# Side-chain swaps in a minibinder against an antibiotic biosynthesis monooxygenase family protein

The target is an antibiotic biosynthesis monooxygenase family protein from Pseudomonadota.

Target sequence: MIYEIAVLPVHKDKISEFRQAFGDVVPLLTRAGGYRGHVLAKGIETPEIFNLIVQWRSLDDHTPGFEASDDHARFMSGIQEYFSGEPTVYHLEGDNTGWRDYRRGKSGATVLRAHDGEGSANSNAGFL

Starting binder sequence: MSAFKRTVLEELDRFGPPFAQYAARYLRALVLAGKLTEEEAEEIIDAPERRDNPRFREAWREER

Backbone model:
Amino acid sequence: MIYEIAVLPVHKDKISEFRQAFGDVVPLLTRAGGYRGHVLAKGIETPEIFNLIVQWRSLDDHTPGFEASDDHARFMSGIQEYFSGEPTVYHLEGDNTGWRDYRRGKSGATVLRAHDGEGSANSNAGFL
Amino acid sequence: MSAFKRTVLEELDRFGPPFAQYAARYLRALVLAGKLTEEEAEEIIDAPERRDNPRFREAWREER
Repeated sequence: MIYEIAVLPVHKDKISEFRQAFGDVVPLLTRAGGYRGHVLAKGIETPEIFNLIVQWRSLDDHTPGFEASDDHARFMSGIQEYFSGEPTVYHLEGDNTGWRDYRRGKSGATVLRAHDGEGSANSNAGFL
Repeated sequence: MSAFKRTVLEELDRFGPPFAQYAARYLRALVLAGKLTEEEAEEIIDAPERRDNPRFREAWREER
């Protein structure tokens, strides 16, 4: 599994506008071949610095795949005016070794995936 | 110059000098996808509009 990390410095007075603009162009990202999911994370210590975290099936799906596409150019043109400096992009290869899928736990996934172990002591599974 | 190269130039003009790393990544992705040659990408990086900003050439080397 490949993770793209894009560090996006945003003008401090344009944070709300950036979040709206990102929402407008996000379908261009989510329809990309090999796209698996994303989080747009606003910094807590530095609220003007966002981290866009994208999970890709493979590195090639992001670069050159998405990055060379017309959709990527349109995606960037919708948000780049809000950047206060250059984005930094890098990639990680990793496994999901500790994350829970809370959405699947609510939508009928097995209780075991929503909780650590399927013991009789964990009777609240499926309601959180 | 092909219509596609003109489109690439228009996108780079919109980014300006502070976003040299993005331009280099974009051009590198286009070369890897077979949409530009290395020589065409270098012509774009070295264009007169960008010649006085060393960050474009530096970013191009970093993204190879």

Every structure and binding outcome described here is a computational estimate, and none has been measured.

Mutant 1. Swapping the binder's arginine 25 to glutamine and alanine 33 to proline is predicted to impair binding. Both positions lie in the binder's second helix. Neither the starting design nor the mutant settles into a reliable position on the target, so there are no trustworthy contacts to compare. The first swap removes a positive charge and the second introduces a residue that tends to break helices, but their effects cannot be separated. The starting design remains the running best.

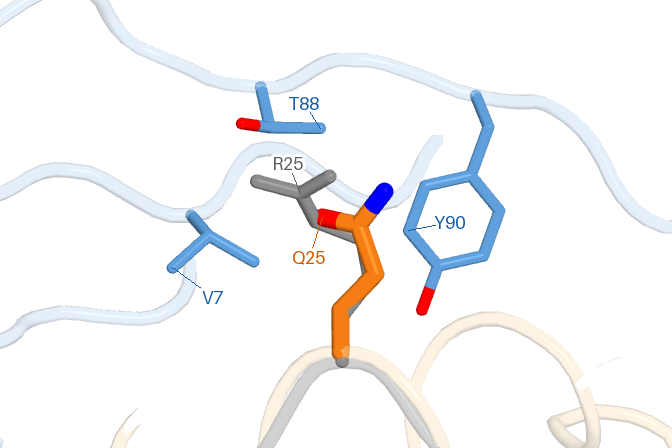
Arginine 25 to glutamine near target Val7, Thr88 and Tyr90, with the old binder laid onto the new pose; in all close-ups the old side chain is gray, the new one orange and the target's residues blue. Throughout, dashed lines are the polar contacts of just the one model drawn; a bond that most other predictions lack is treated as absent in the text.

Mutant 2. Phenylalanine 19 to serine is predicted to be deleterious. This binder residue sits in the loop between the first and second helices, and the swap trades a large aromatic ring for a small polar group. Losing hydrophobic surface is a plausible cost, although the binder's placement is too uncertain to show it.

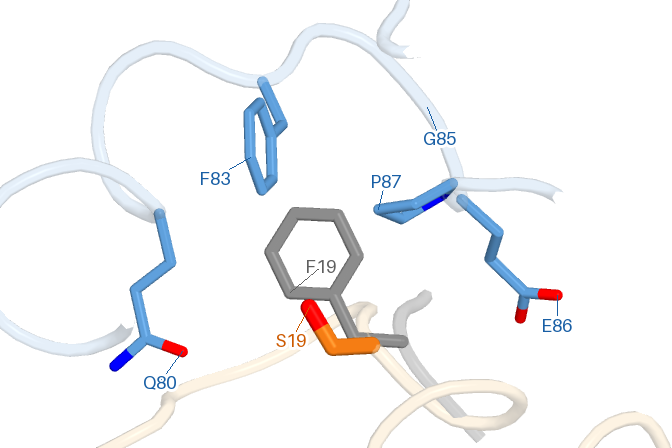
Phenylalanine 19 to serine, with target Gln80, Phe83, Gly85, Glu86 and Pro87.

Mutant 3. With arginine 25 to phenylalanine and alanine 33 to leucine in the binder, the prediction is impaired binding. Both second-helix positions now carry bulky hydrophobic groups, yet the model still finds no dependable way to dock the binder. No contact explains the result, and neither swap can be singled out.

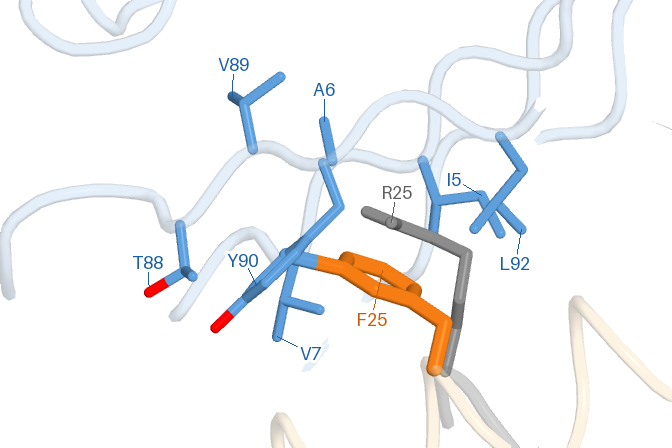
Arginine 25 to phenylalanine, with the old binder laid onto the new pose, near target residues including Val7, Thr88, Val89 and Tyr90.

Mutant 4. The binder's glutamine 21 to glycine, together with leucine 32 to glutamate, is predicted to be neutral. One swap strips a side chain from the start of the second helix, and the other adds a negative charge near its far end. With the docking unresolved before and after, this says little about what either position prefers. The running best is unchanged.

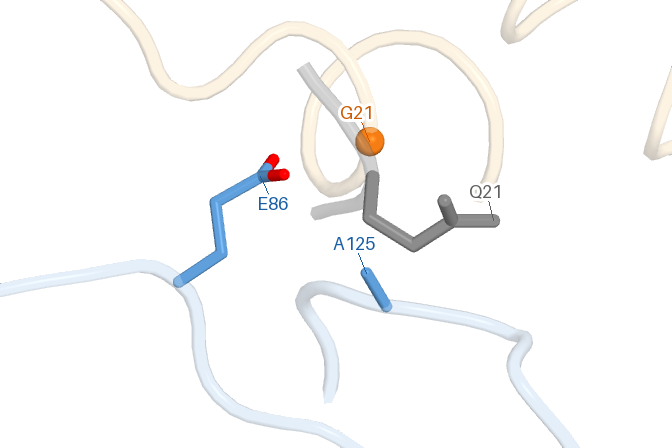
Glutamine 21 to glycine, with target Glu86 and Ala125.

Mutant 5. Changing the binder's phenylalanine 19 to leucine is predicted to impair binding. Leucine keeps this loop position hydrophobic but is smaller and lacks the flat ring. Since serine also fares worse, the ring's size or shape may matter, though there is still no reliable complex in which to check.

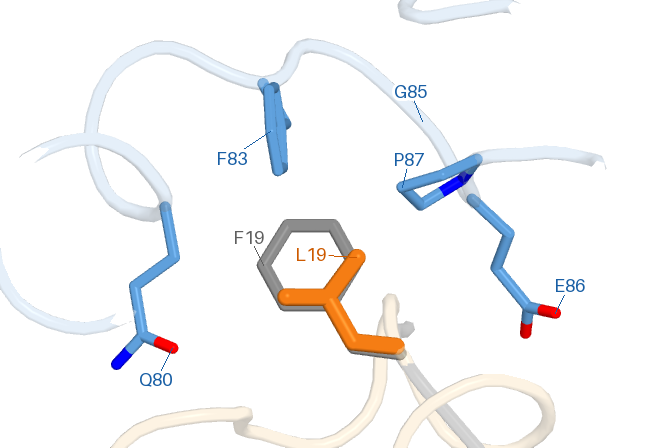
Phenylalanine 19 to leucine, with target Gln80, Phe83, Gly85, Glu86 and Pro87.

Mutant 6. Tyrosine 26 to arginine, in the binder's second helix, is predicted to improve binding greatly. For the first time the binder takes up a well-defined position, with Arg26 hydrogen bonding to the backbone of target Glu67, Ala68 and Ser69. These residues lie where a target helix gives way to a loop, and such places often leave backbone carbonyls exposed. Arginine's guanidinium group can donate hydrogen bonds in several directions at once, which tyrosine's hydroxyl cannot, so it probably acts as an anchor. This mutant becomes the running best.

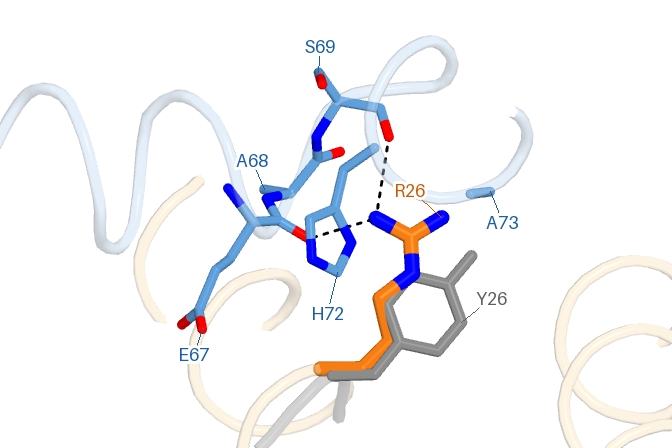
Tyrosine 26 to arginine, with target Glu67, Ala68, Ser69, His72 and Ala73.

Mutant 7. Phenylalanine 19 to proline in the binder is predicted to be deleterious. The phenylalanine rests against target Phe83 and Pro87, whereas proline reaches only Pro87. Binder Phe15 also loses target Gln80, and the backbone of binder Ala20 loses its hydrogen bond to target Glu86. New packing against target Ala68, Ala73 and Ser77 evidently does not compensate. Serine, leucine and proline have now all fallen short, suggesting that position 19 needs a large ring to span this hydrophobic patch.

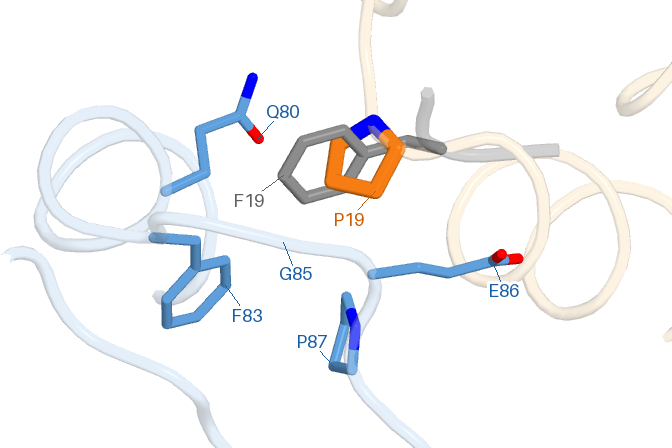
Phenylalanine 19 to proline, with target Gln80, Phe83, Gly85, Glu86 and Pro87.

Mutant 8. A swap of proline 18 to arginine, in the same binder loop, is predicted to be beneficial. Proline only grazes target Glu86, while arginine makes light contact along target Phe83, Ser84, Gly85 and Glu86. Elsewhere, binder Arg55 loses its salt bridge to Glu86. Such faint contacts do not fully explain the gain, though a long, positively charged side chain may suit a loop with exposed backbone and an acidic residue. Arg18 joins Arg26 in the running best.

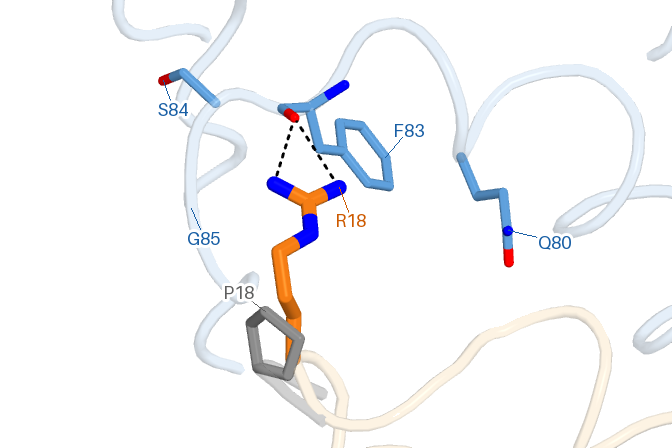
Proline 18 to arginine, with target Gln80, Phe83, Ser84 and Gly85.

Mutant 9. Combining the binder swaps arginine 14 to methionine and leucine 30 to phenylalanine is predicted to impair binding severely. Met14, in the first helix, packs against target Gln80, which arginine only brushes. Phe30, in the second helix, sits on target Ala68 as leucine does. Despite some added packing elsewhere, binder Arg26 loses its hydrogen bond to the Ala68 backbone, binder Ala20 loses its bond to target Glu86, and binder Phe15 leaves target Met76. The larger ring at position 30 may push the helix out of place, but this pair cannot establish which swap is responsible.

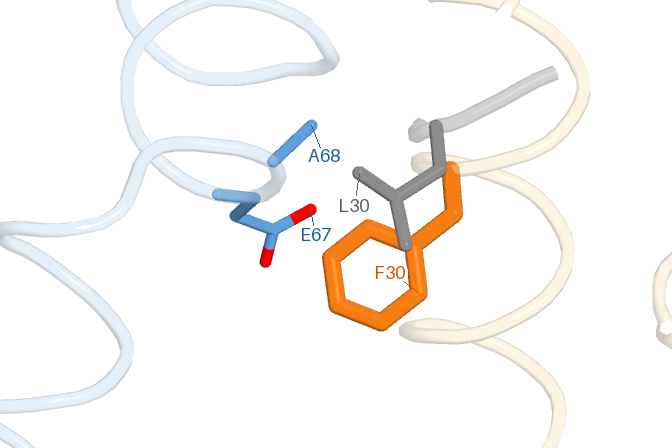
Leucine 30 to phenylalanine, with target Glu67 and Ala68.

Mutant 10. Phenylalanine 15 to leucine, in the binder's first helix, is predicted to improve binding. Leucine packs on the same target residues as the ring, Met76 and Gln80. The difference appears in its neighbours: binder Phe19 now reaches Met76, and binder Tyr22 gains a hydrogen bond to target His72. A less bulky hydrophobic group may let the binder settle more snugly against this target helix. Leu15 is carried into the running best.

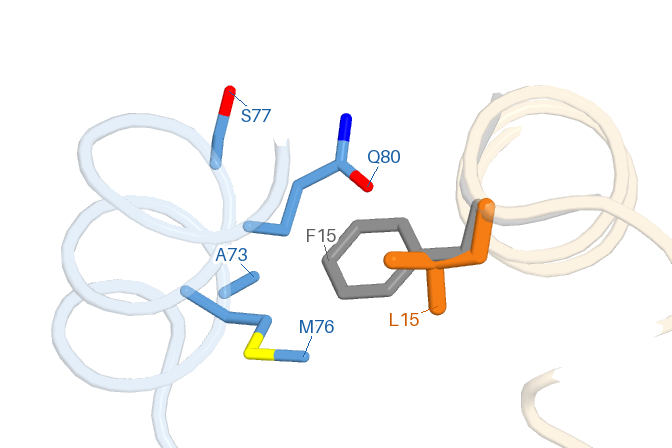
Phenylalanine 15 to leucine, with target Ala73, Met76, Ser77 and Gln80.

Mutant 11. Alanine 20 to serine, at the start of the binder's second helix, leaves predicted binding essentially unchanged. Either residue hydrogen bonds to target Glu86 through its own backbone, so the added hydroxyl seems to have little to do. Binder Gln21 picks up some packing on Glu86 without any clear benefit. The running best keeps alanine.

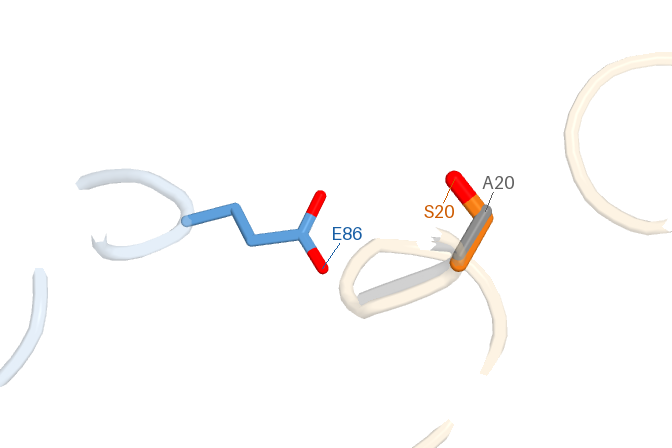
Alanine 20 to serine, with target Glu86.

Mutant 12. The binder's leucine 15 to methionine is predicted to be neutral. Methionine keeps the contact with target Gln80 but not with Met76. Binder Phe19 also loses Met76, and binder Tyr22 loses its hydrogen bond to target His72, while binder Phe19 and Gln21 gain packing on target Glu86. These changes may offset one another, which warns against crediting the gain in mutant 10 to any single contact. What leucine and methionine share is a hydrophobic side chain slimmer than phenylalanine's. Leucine stays.

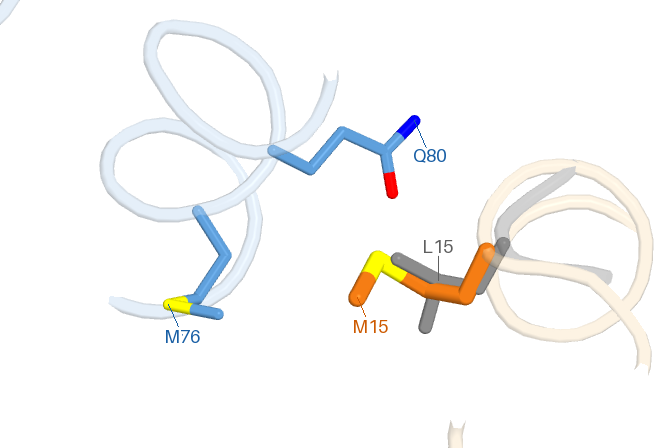
Leucine 15 to methionine, with target Met76 and Gln80.

Mutant 13. Swapping the binder's leucine 32 to arginine is predicted to make no real difference to binding. Both side chains lie against target Pro64, near the end of the binder's second helix. Arginine's carbon stem can probably stand in for leucine while its charge points into solvent, as would suit a position on the rim of the interface. The swap is not kept.

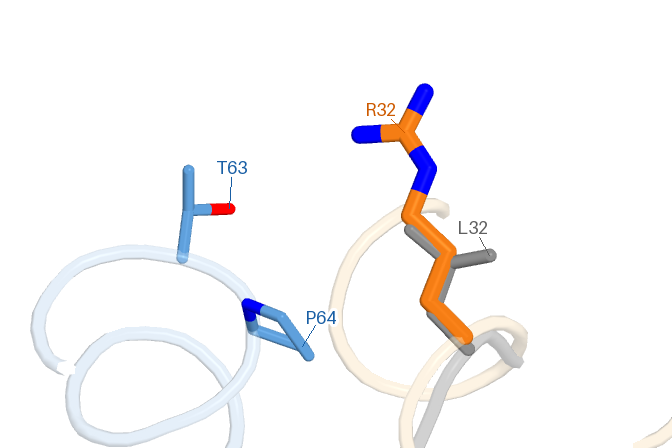
Leucine 32 to arginine, with target Thr63 and Pro64.

Mutant 14. Together, alanine 20 to proline and glutamine 21 to phenylalanine in the binder are predicted to be beneficial. Proline has no backbone NH to donate, and position 20 exchanges its hydrogen bond to target Glu86 for packing on that residue. Phe21 keeps the backbone hydrogen bond that glutamine makes to Glu86 and adds packing of its own, and binder Phe19 now touches Glu86 too. Proline often fits well at the start of a helix, and the rings may enclose the glutamate's carbon stem while leaving its polar end hydrogen bonded. Neither swap is tested alone, so the credit belongs to the pair, and both enter the running best.

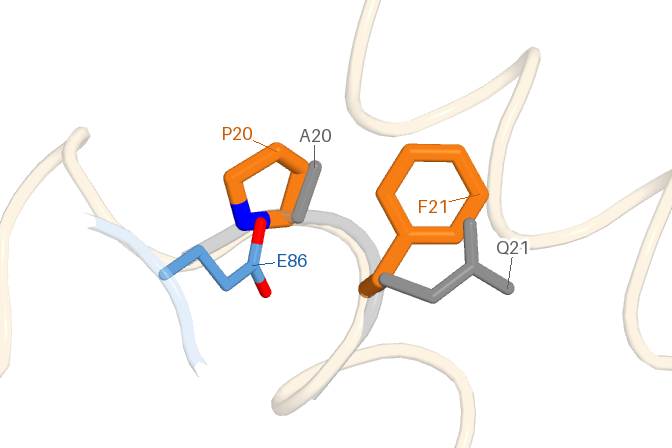
Alanine 20 to proline and glutamine 21 to phenylalanine, with target Glu86.

Mutant 15. Leucine 30 to tyrosine in the binder is predicted to be strongly deleterious. Tyrosine still packs on target Ala68, but contacts shift far from the swap. Binder Leu15 loses target Gln80, and binder Phe19 loses target Met76 and Pro87, with new packing appearing on target Glu67, Gly85 and Glu86. A plausible reading is that the ring is too large for the space above Ala68 and tilts the binder. This lone swap also makes Phe30 a stronger suspect in mutant 9.

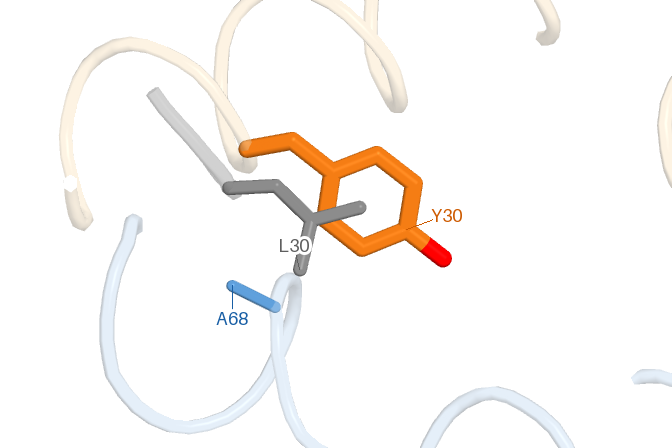
Leucine 30 to tyrosine, with target Ala68.

Mutant 16. When the binder's arginine 26 is swapped to glutamine, predicted binding is greatly impaired. Glutamine keeps a hydrogen bond to the backbone of target Glu67 and forms one with target His72, but the bonds to Ala68 and Ser69 disappear. Binder Leu15, Phe19 and Tyr22 also lose their packing on target Gln80, Met76 and His72, respectively, although they and their neighbours make some new contacts elsewhere. Tyrosine and glutamine can both donate hydrogen bonds, so arginine's advantage probably comes from its reach, charge and broad donor group together.

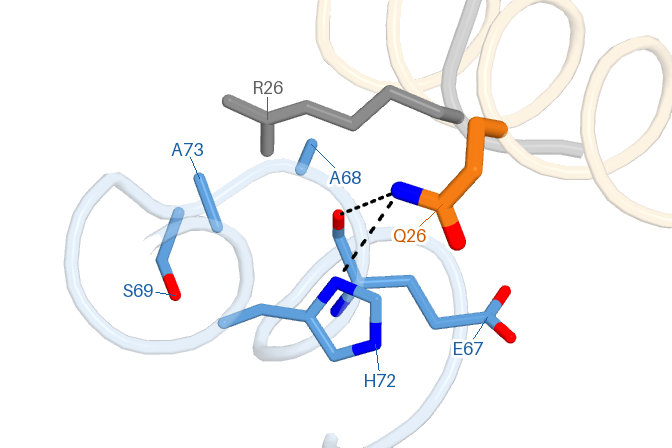
Arginine 26 to glutamine, with target Glu67, Ala68, Ser69, His72 and Ala73.

Mutant 17. Alanine 29 to valine, in the binder's second helix, is predicted to impair binding sharply. Valine touches the same target residues as alanine, Pro64, Glu67 and Ala68, but binder Leu32 loses target Pro64 and binder Phe19 loses target Met76. Alanine's methyl group probably fills the available room already, so a branched side chain would hold the helices apart. Valine's weaker preference for helices may add to the cost.

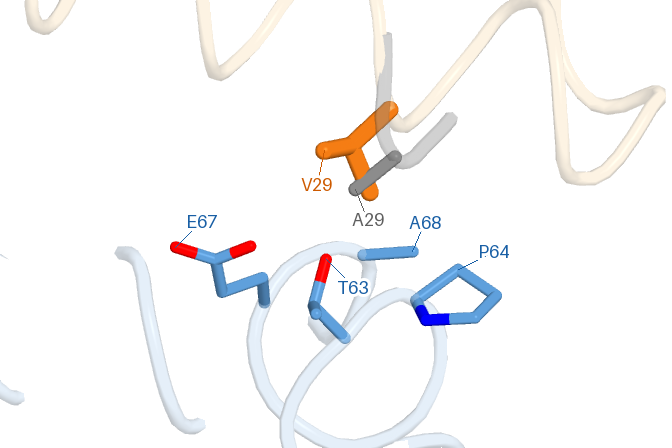
Alanine 29 to valine, with target Thr63, Pro64, Glu67 and Ala68.

The best design overall is mutant 14, which has a confidently modelled interface and is predicted to bind far better than the start. It carries phenylalanine 15 to leucine, proline 18 to arginine, alanine 20 to proline, glutamine 21 to phenylalanine and tyrosine 26 to arginine.

Final binder sequence: MSAFKRTVLEELDRLGPRFPFYAARRLRALVLAGKLTEEEAEEIIDAPERRDNPRFREAWREER

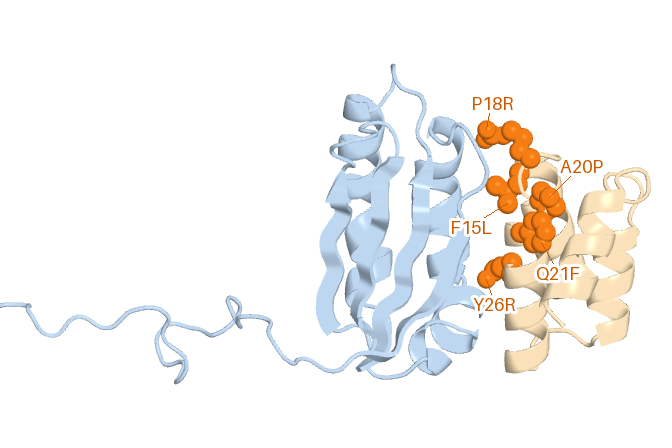
The whole final complex, with the target pale blue, the binder pale orange and the side chains that differ from the start shown as orange spheres.

Against this target, the predictions favor above all an arginine at binder position 26, hydrogen bonding to the backbone of target Glu67, Ala68 and Ser69. Beside it they favor a close fit, with a small alanine at 29 against target Pro64, Glu67 and Ala68, and leucine at 30 on Ala68. Binder position 32, on the rim, accepts leucine or arginine.

At the other end of the interface, they favor phenylalanine at binder position 19, which in the final model packs on target Met76, Gln80, Phe83, Glu86 and Pro87. Position 15 does best with leucine or methionine, and position 18 with arginine, which ends up hydrogen bonding to the backbone of target Gln80 and Phe83. Binder Pro20 and Phe21 are favored as a pair around target Glu86, which also hydrogen bonds to the binder's backbone at 21 and 22. Binder Tyr22 bonds to target His72 and binder Arg25 forms a salt bridge with target Glu67, though neither is tested by a swap of its own.

The predictions argue against replacing the binder's Arg26, shrinking its Phe19, or adding bulk at positions 15, 29 and 30, where a larger side chain can keep its own contacts while apparently disturbing those of its neighbours.